# Editing a minibinder for glycerophosphodiester phosphodiesterase

The target is glycerophosphodiester phosphodiesterase from Acinetobacter.

Target sequence: MFSGRLQLIQLYDEQSARPADYVAKQISTTYGDMATAQGLKEVASYANGVGPWKVYVFKDASMTETTSFVKDAHQVGLKVHPYTFRPENNFLAESLKCSSKADERCESGSIKEIQLYFKAGVDGVFTDDPAIGRKAVQSYLNTTAP

Starting binder: GLTKKEYEVAEKIVKELASSMGFRPEIYISRITMVTPEEDDFVHIVLFTSKDGKEKRLLPVAFSPKSNTFFLHLN

Predicted starting complex, target first:
């Protein structure tokens, strides 16, 4: 017997890809179609949040300009939890890397990346390194305190 | 992170959810955590297999012990 509360999160993969059940049902709708304001309204009819690949949030890797995705999701009551934040240099924008060593962990770069996503309005992040994630949240909260 | 007791409760409930959906669950511990201003929720990767074995989906499941809430992620 299921005894907990259940909430549904719609994941968003690459914009031209389709959800697995849409592929099976031969429905042409893509994640990109679902990421429009109207698409998010339709997702809100059955889901409580969205989990987009993190590239949906900013227009490019500089992370200086947001897309409308977070704003549009929030307008229809959806939480936004982008994925996946990883601390190794290879997964960070060039400006955030600690070094050219792809597999080395760059804590400061990952903290800054996650902080920028919270400043863009996301409600949470999926990270391989929860200690870094907690530090990034704390850093973000400190910058918004009086 | 979840305590051992919280993991055991989460595991039982994920199995009950999967069964109600007509799927067999295989639960994998992951490094992935969902971090919000309020809490850190460990994410399990759950392989859902249909009864005939022909359909398999890997879906993340996060559990918030503070709200007793499961977040089933649809792909």
């Amino acid at each position: 017997m299921f005894s907990g509360r259940l909430q549904l999160i719609q994941l968003y993969d690459e914009q031209s890809a389709r959800p697995a059940d849409y592929v099976a049902k031969q429905i042409s709708t893509t994640y990109g179609d679902m990421a429009t304001a109207q698409g998010l309204k339709e997702v809100a009819s059955y889901a409580n949040g969205v989990g987009p690949w993190k590239v949906y949030v900013f227009k490019d890797a500089s992370m200086t300009e947001t897309t409308s995705f977070v704003k549009d999701a929030h307008q229809v009551g959806l939480k936004v939890h982008p994925y996946t934040f990883r601390p190794e240099n290879n997964f960070l924008a060039e400006s955030l890397k600690c070094s050219s060593k792809a597999d080395e962990r760059c804590e400061s770069g990952s903290i800054k990346e996650i902080q920028l996503y919270f400043k863009a309005g996301v409600d949470g992040v999926f990270t391989d390194d929860p200690a870094i994630g907690r530090k990034a949240v704390q850093s973000y909260l400190n910058t918004t305190a009086p | 992170g979840l305590t051992k007791k919280e993991y055991e409760v989460a595991e039982k409930i994920v199995k009950e959810l999967a069964s109600s959906m007509g799927f067999r669950p295989e639960i994998y511990i992951s490094r992935i955590t969902m971090v919000t201003p309020e809490e850190d929720d460990f994410v399990h990767i759950v392989l859902f297999t249909s009864k005939d074995g022909k359909e398999k989906r890997l879906l993340p499941v996060a559990f918030s012990p503070k709200s007793n809430t499961f977040f089933l992620h649809l792909n």

All structures and binding effects here are computed predictions, and experiments could show something different.

## Trial 1

Q: The binder gets isoleucine in place of Met34, asparagine for Asp40, glycine for Arg57 and arginine for Phe70. Met34 rests against target His81 and Phe126, Asp40 salt-bridges target Arg134, and Phe70 meets target Phe2. Would you keep this variant?

A: Drop it; predicted binding suffers badly, and no reliable complex emerges. Losing the salt bridge or putting charge beside target Phe2 could be responsible.

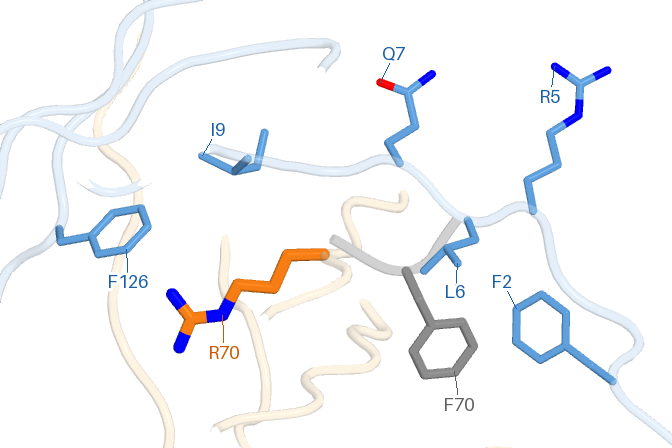
Arginine in place of Phe70, overlaid on the earlier pose near target Phe2 and Leu6, with the old side chain gray, the new orange and the target blue. The close-ups each come from a single predicted structure, whose polar contacts are dashed; some don't hold up in repeat predictions, and the text doesn't count them.

## Trial 2

Q: Binder His73 contacts target Ile9, Leu11 and Phe126, while binder Glu39's backbone bonds to target Arg134. Does glutamate in place of His73 help, alongside glutamine for Glu16 and Arg57 and arginine for Glu39?

A: No, modelled binding is far worse, with no clear placement. An acid may suit that hydrophobic patch poorly, though no edit is isolated.

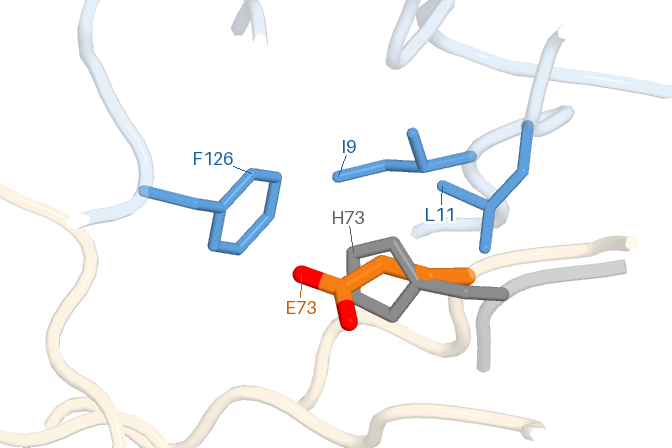
Glutamate in place of His73, near target Ile9, Leu11 and Phe126.

## Trial 3

Q: The binder's terminal Asn75 makes backbone hydrogen bonds to target Ala20 and Tyr31. Would histidine in its place be worth adopting?

A: No, predicted binding declines. The complex is too uncertain to show why.

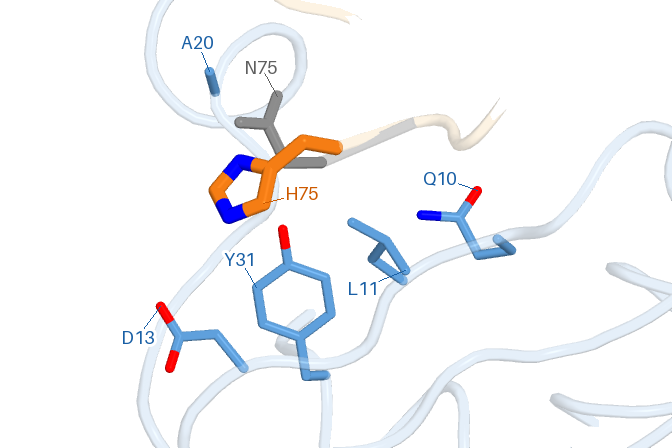
Histidine in place of Asn75, near target Ala20 and Tyr31.

## Trial 4

Q: Binder Asn68 pairs backbones with target Arg5. Would you keep lysine in its place?

A: Either way; predicted binding hardly shifts, so asparagine stays. The bond persists, presumably because it needs no particular side chain.

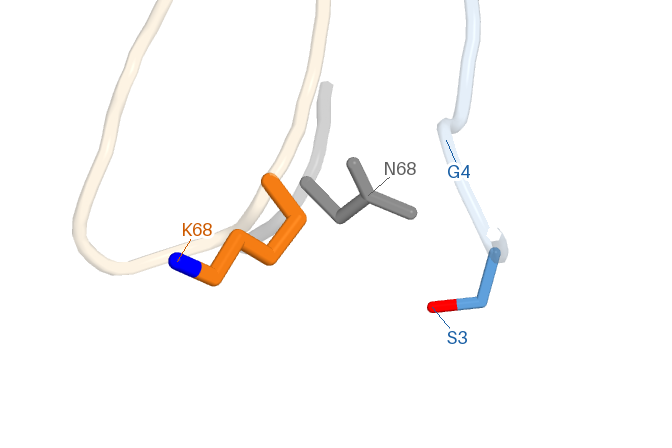
Lysine in place of Asn68, near target Ser3 and Gly4.

## Trial 5

Q: Binder Met34, Pro60 and Leu74 lean on target Phe126, Leu11 and Leu8, respectively. Does glutamate in place of Met34 and Leu74 help, with alanine for Pro60 and aspartate for Glu16?

A: No, computed binding is much worse. No dependable arrangement appears, perhaps because acids now face hydrophobic partners.

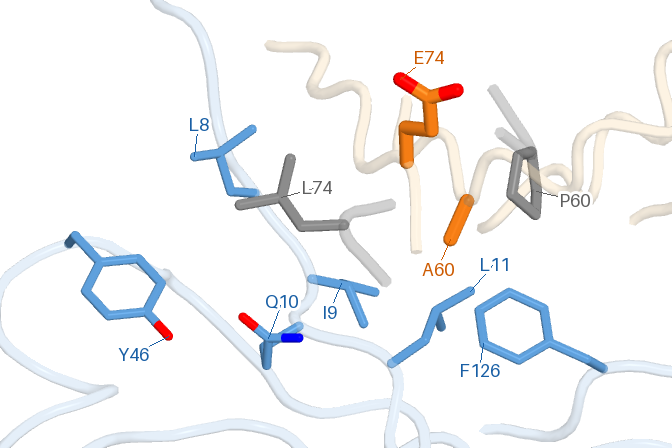
Glutamate in place of Leu74 and alanine for Pro60, near target Leu8 and Leu11.

## Trial 6

Q: Binder Met34 contacts target His81 and Phe126, while binder Ser67, Asn68 and Phe70 lie along target Arg5. Is isoleucine in place of Met34 worth adopting, with threonine for Ser67, glycine for Asn68 and leucine for Phe70?

A: Yes, predicted binding improves greatly, and this becomes the working design. Ile34 retains its partners, Leu70 keeps its backbone bonds, and binder Val35 reaches target Pro130. The new hydrophobic shapes may fit better, but no single edit can take credit.

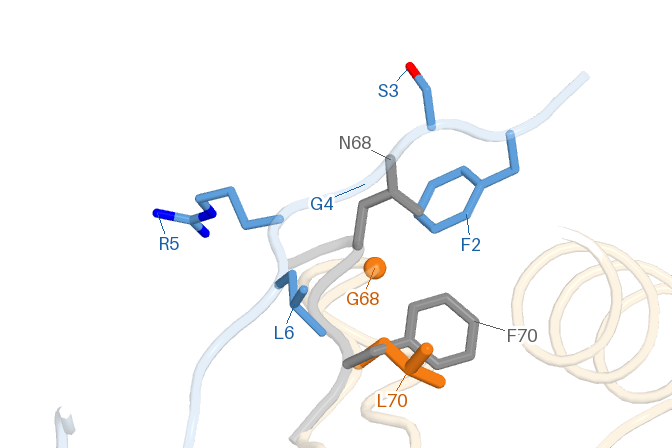
Leucine in place of Phe70 and glycine for Asn68, near target Phe2 and Arg5.

## Trial 7

Q: Binder Val35, on a strand, nestles against target helix residues Pro130, Gly133 and Arg134. Would you keep arginine in its place?

A: Drop it; modelled binding falls sharply. The new charge probably repels target Arg134, which loses hydrogen bonds to binder Thr36 and Glu39.

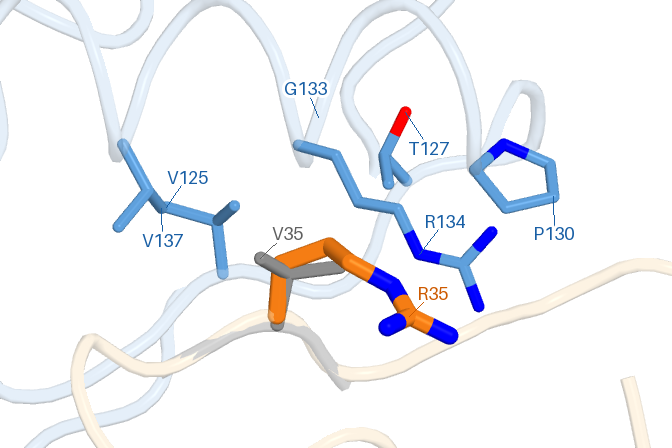
Arginine in place of Val35, near target Pro130 and Arg134.

## Trial 8

Q: Binder Leu70 pairs backbones with target Arg5 and Gln7. Does histidine in its place improve things?

A: No, predicted binding is far worse. The pairing survives, but binder Thr69 slips off target Arg5. This position seems to prefer a nonpolar side chain.

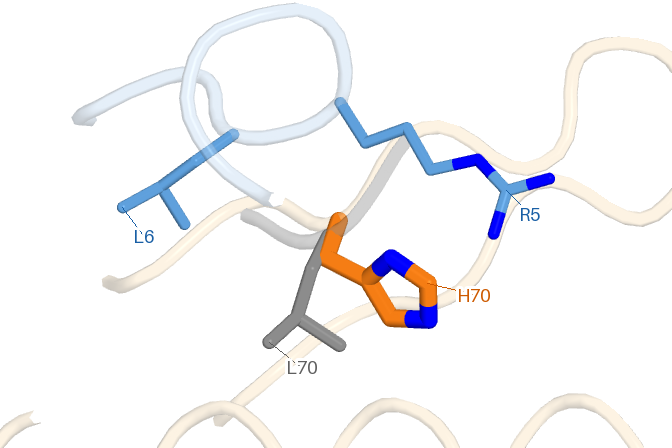
Histidine in place of Leu70, near target Arg5 and Leu6.

## Trial 9

Q: Binder Thr36 hydrogen-bonds through its backbone to target Arg134. Would isoleucine in its place be worth keeping?

A: No, computed binding declines steeply. That bond disappears, as does binder Asp40's salt bridge, suggesting that the larger nonpolar group disrupts the network around target Arg134.

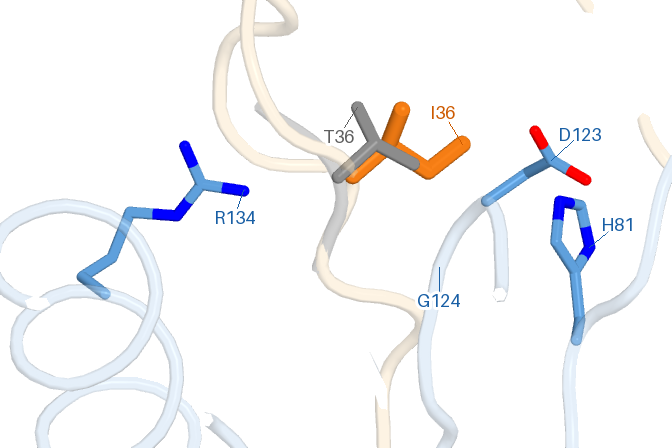
Isoleucine in place of Thr36, near target Gly124 and Arg134.

## Trial 10

Q: Ile13, in the binder's helix, touches target Phe2. Would you keep methionine in its place?

A: Keep it; predicted binding improves, and it joins the working design. The contact holds, binder Glu16 gains a hydrogen bond to target Ser3, and binder Ser20 meets target Met1. Flexible methionine may let the helix settle closer.

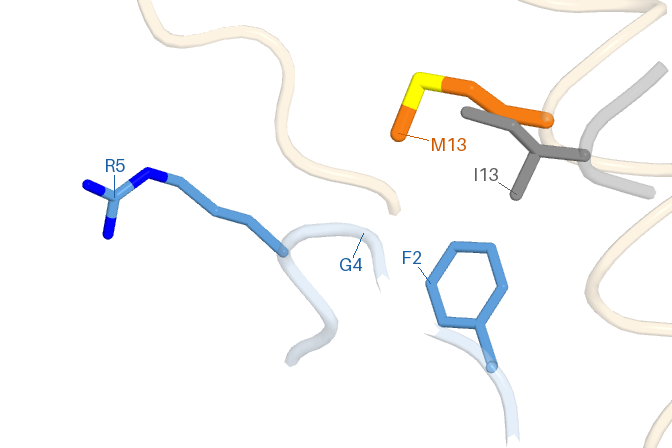
Methionine in place of Ile13, near target Phe2.

## Trial 11

Q: Binder Ile32, Leu72 and Leu74 contact target Phe126, Leu8 and Tyr46, respectively. Does proline in place of Ile32 help, with methionine for Arg31, glycine for Leu72 and tyrosine for Leu74?

A: No, modelled binding is much worse, without a convincing complex. Among other possibilities, glycine removes packing and may loosen the paired strand.

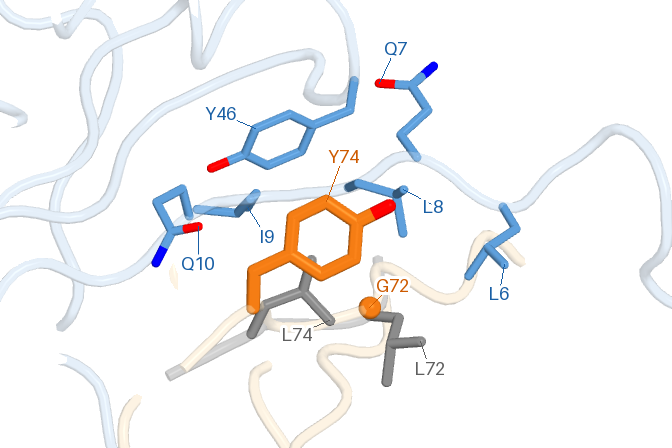
Tyrosine in place of Leu74 and glycine for Leu72, near target Leu8 and Tyr46.

## Trial 12

Q: Binder Phe71 covers target strand residues Gln7 and Ile9. Would leucine in its place be worth adopting?

A: No, predicted binding drops heavily. Leucine reaches both partners, but may cover them less fully than a ring. Contacts around target Arg134 also rearrange.

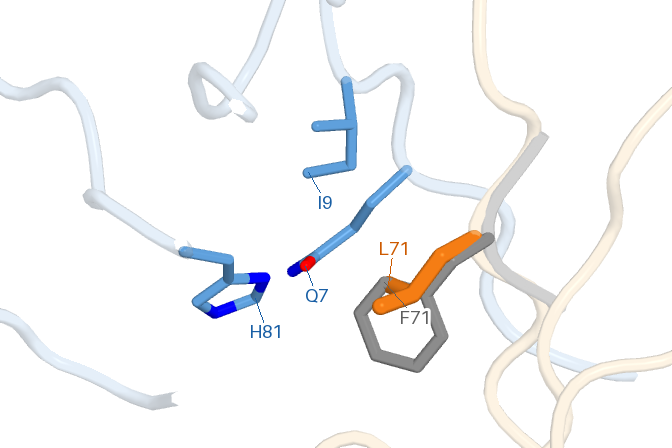
Leucine in place of Phe71, near target Gln7 and Ile9.

## Trial 13

Q: Leu17, in the binder's helix, sits against target Phe2 and Leu6. Would you keep tyrosine in its place?

A: Drop it; computed binding suffers greatly. Both contacts remain, but the helix loses its hold on target Met1 and Ser3, perhaps displaced by the bulkier ring.

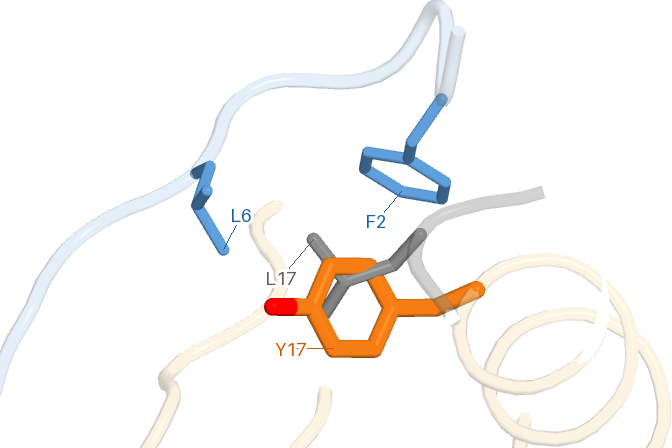
Tyrosine in place of Leu17, near target Phe2 and Leu6.

## Trial 14

Q: Asp41, on a binder strand, has no consistent target partner. Does leucine in its place help?

A: Yes, predicted binding improves, and the working design takes the edit. Leucine only grazes target His81, while binder Ile34 gains contact with target Gly124. Removing charge may ease nearby packing, though the contacts explain little.

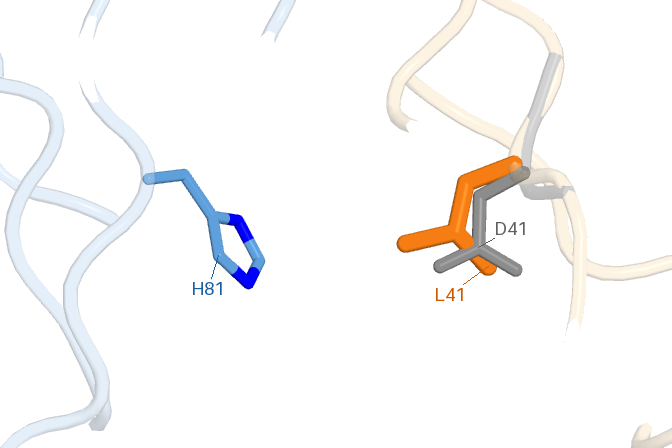
Leucine in place of Asp41, near target His81.

## Trial 15

Q: Pro37, in a binder loop, touches target Phe118 and Val137. Would leucine in its place be worth keeping?

A: Not especially; modelled binding barely changes, so proline stays. Leucine trades target Val137 for Tyr140 and adds a backbone bond to target Arg134, apparently an even exchange.

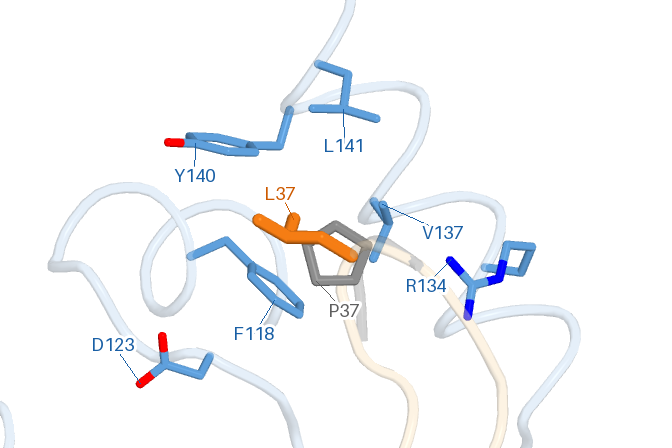
Leucine in place of Pro37, near target Phe118, Val137 and Tyr140.

## Trial 16

Q: Glu16, in the binder's helix, contacts target Phe2 and hydrogen-bonds to target Ser3. Would you keep proline in its place?

A: Drop it; predicted binding suffers. Proline retains the packing but loses the hydrogen bond, and probably strains the helix.

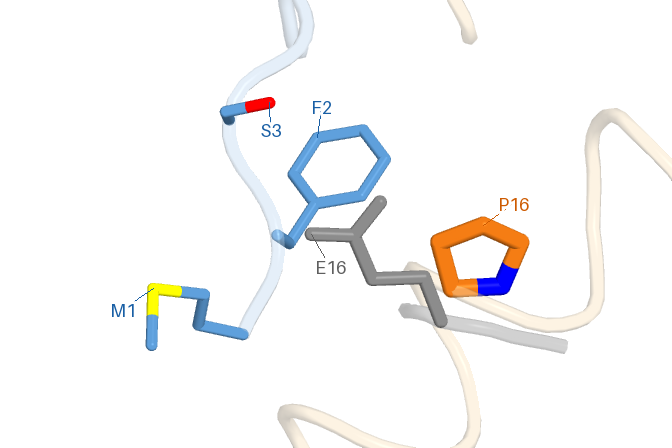
Proline in place of Glu16, near target Phe2 and Ser3.

## Trial 17

Q: Binder His73 sits among target Ile9, Leu11 and Phe126. Does methionine in its place improve things?

A: No, the prediction is roughly neutral, and histidine stays. Methionine touches the same residues, suggesting that either side chain can fill this space.

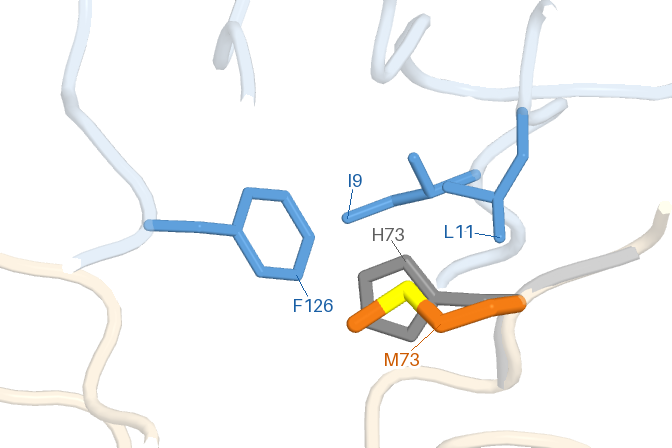
Methionine in place of His73, near target Ile9, Leu11 and Phe126.

## Trial 18

Q: Binder Val35 faces target Pro130, Gly133 and Arg134. Would isoleucine in its place be worth adopting?

A: Not especially; computed binding is about the same, so valine stays. Isoleucine also reaches target Thr127 and Val137, but valine may already fill the site adequately.

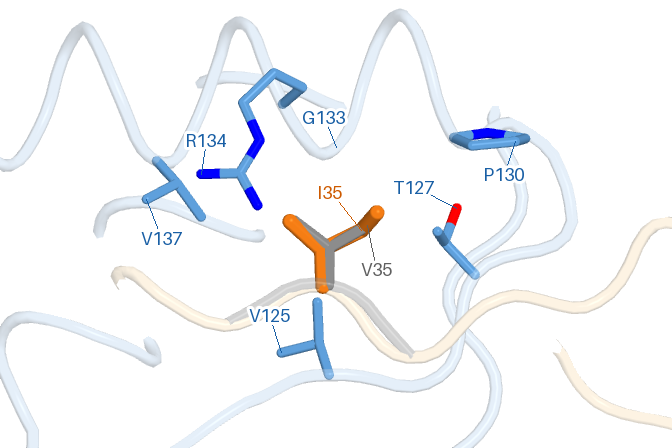
Isoleucine in place of Val35, near target Thr127, Pro130 and Val137.

## What the predictions favor

The best design combines the edits from trials 6, 10 and 14: Met13, Ile34, Leu41, Thr67, Gly68 and Leu70. It is predicted to bind far better than the start.

Final binder: GLTKKEYEVAEKMVKELASSMGFRPEIYISRITIVTPEEDLFVHIVLFTSKDGKEKRLLPVAFSPKTGTLFLHLN

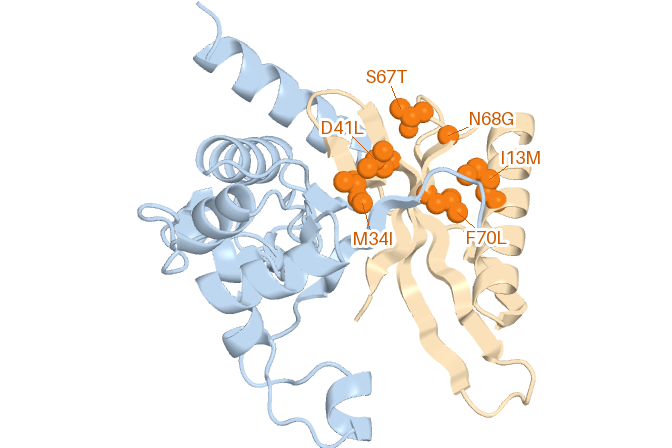
The final complex, with the target pale blue, the binder pale orange and side chains changed from the start as orange spheres.

The predictions favor backbone pairing along two stretches: binder positions 70, 72 and 74 with target Arg5 through Leu11, and binder positions 33 and 35 with target Thr127 and Val125. On these binder strands, they favor aliphatic side chains at 34, 70, 72 and 74, valine or isoleucine at 35, phenylalanine at 71, and histidine or methionine at 73.

Around target Arg134, the preferred binder keeps Thr36, the backbone bond from Glu39 and the acidic Asp40, with leucine nearby at 41. Against the target's N-terminus, it presents a helix bearing Met13, Glu16 and Leu17.

The predictions argue against positive charge beside target Arg134, charges facing hydrophobic patches, a polar residue at binder position 70, and proline at 16 or tyrosine at 17 in the binder's helix.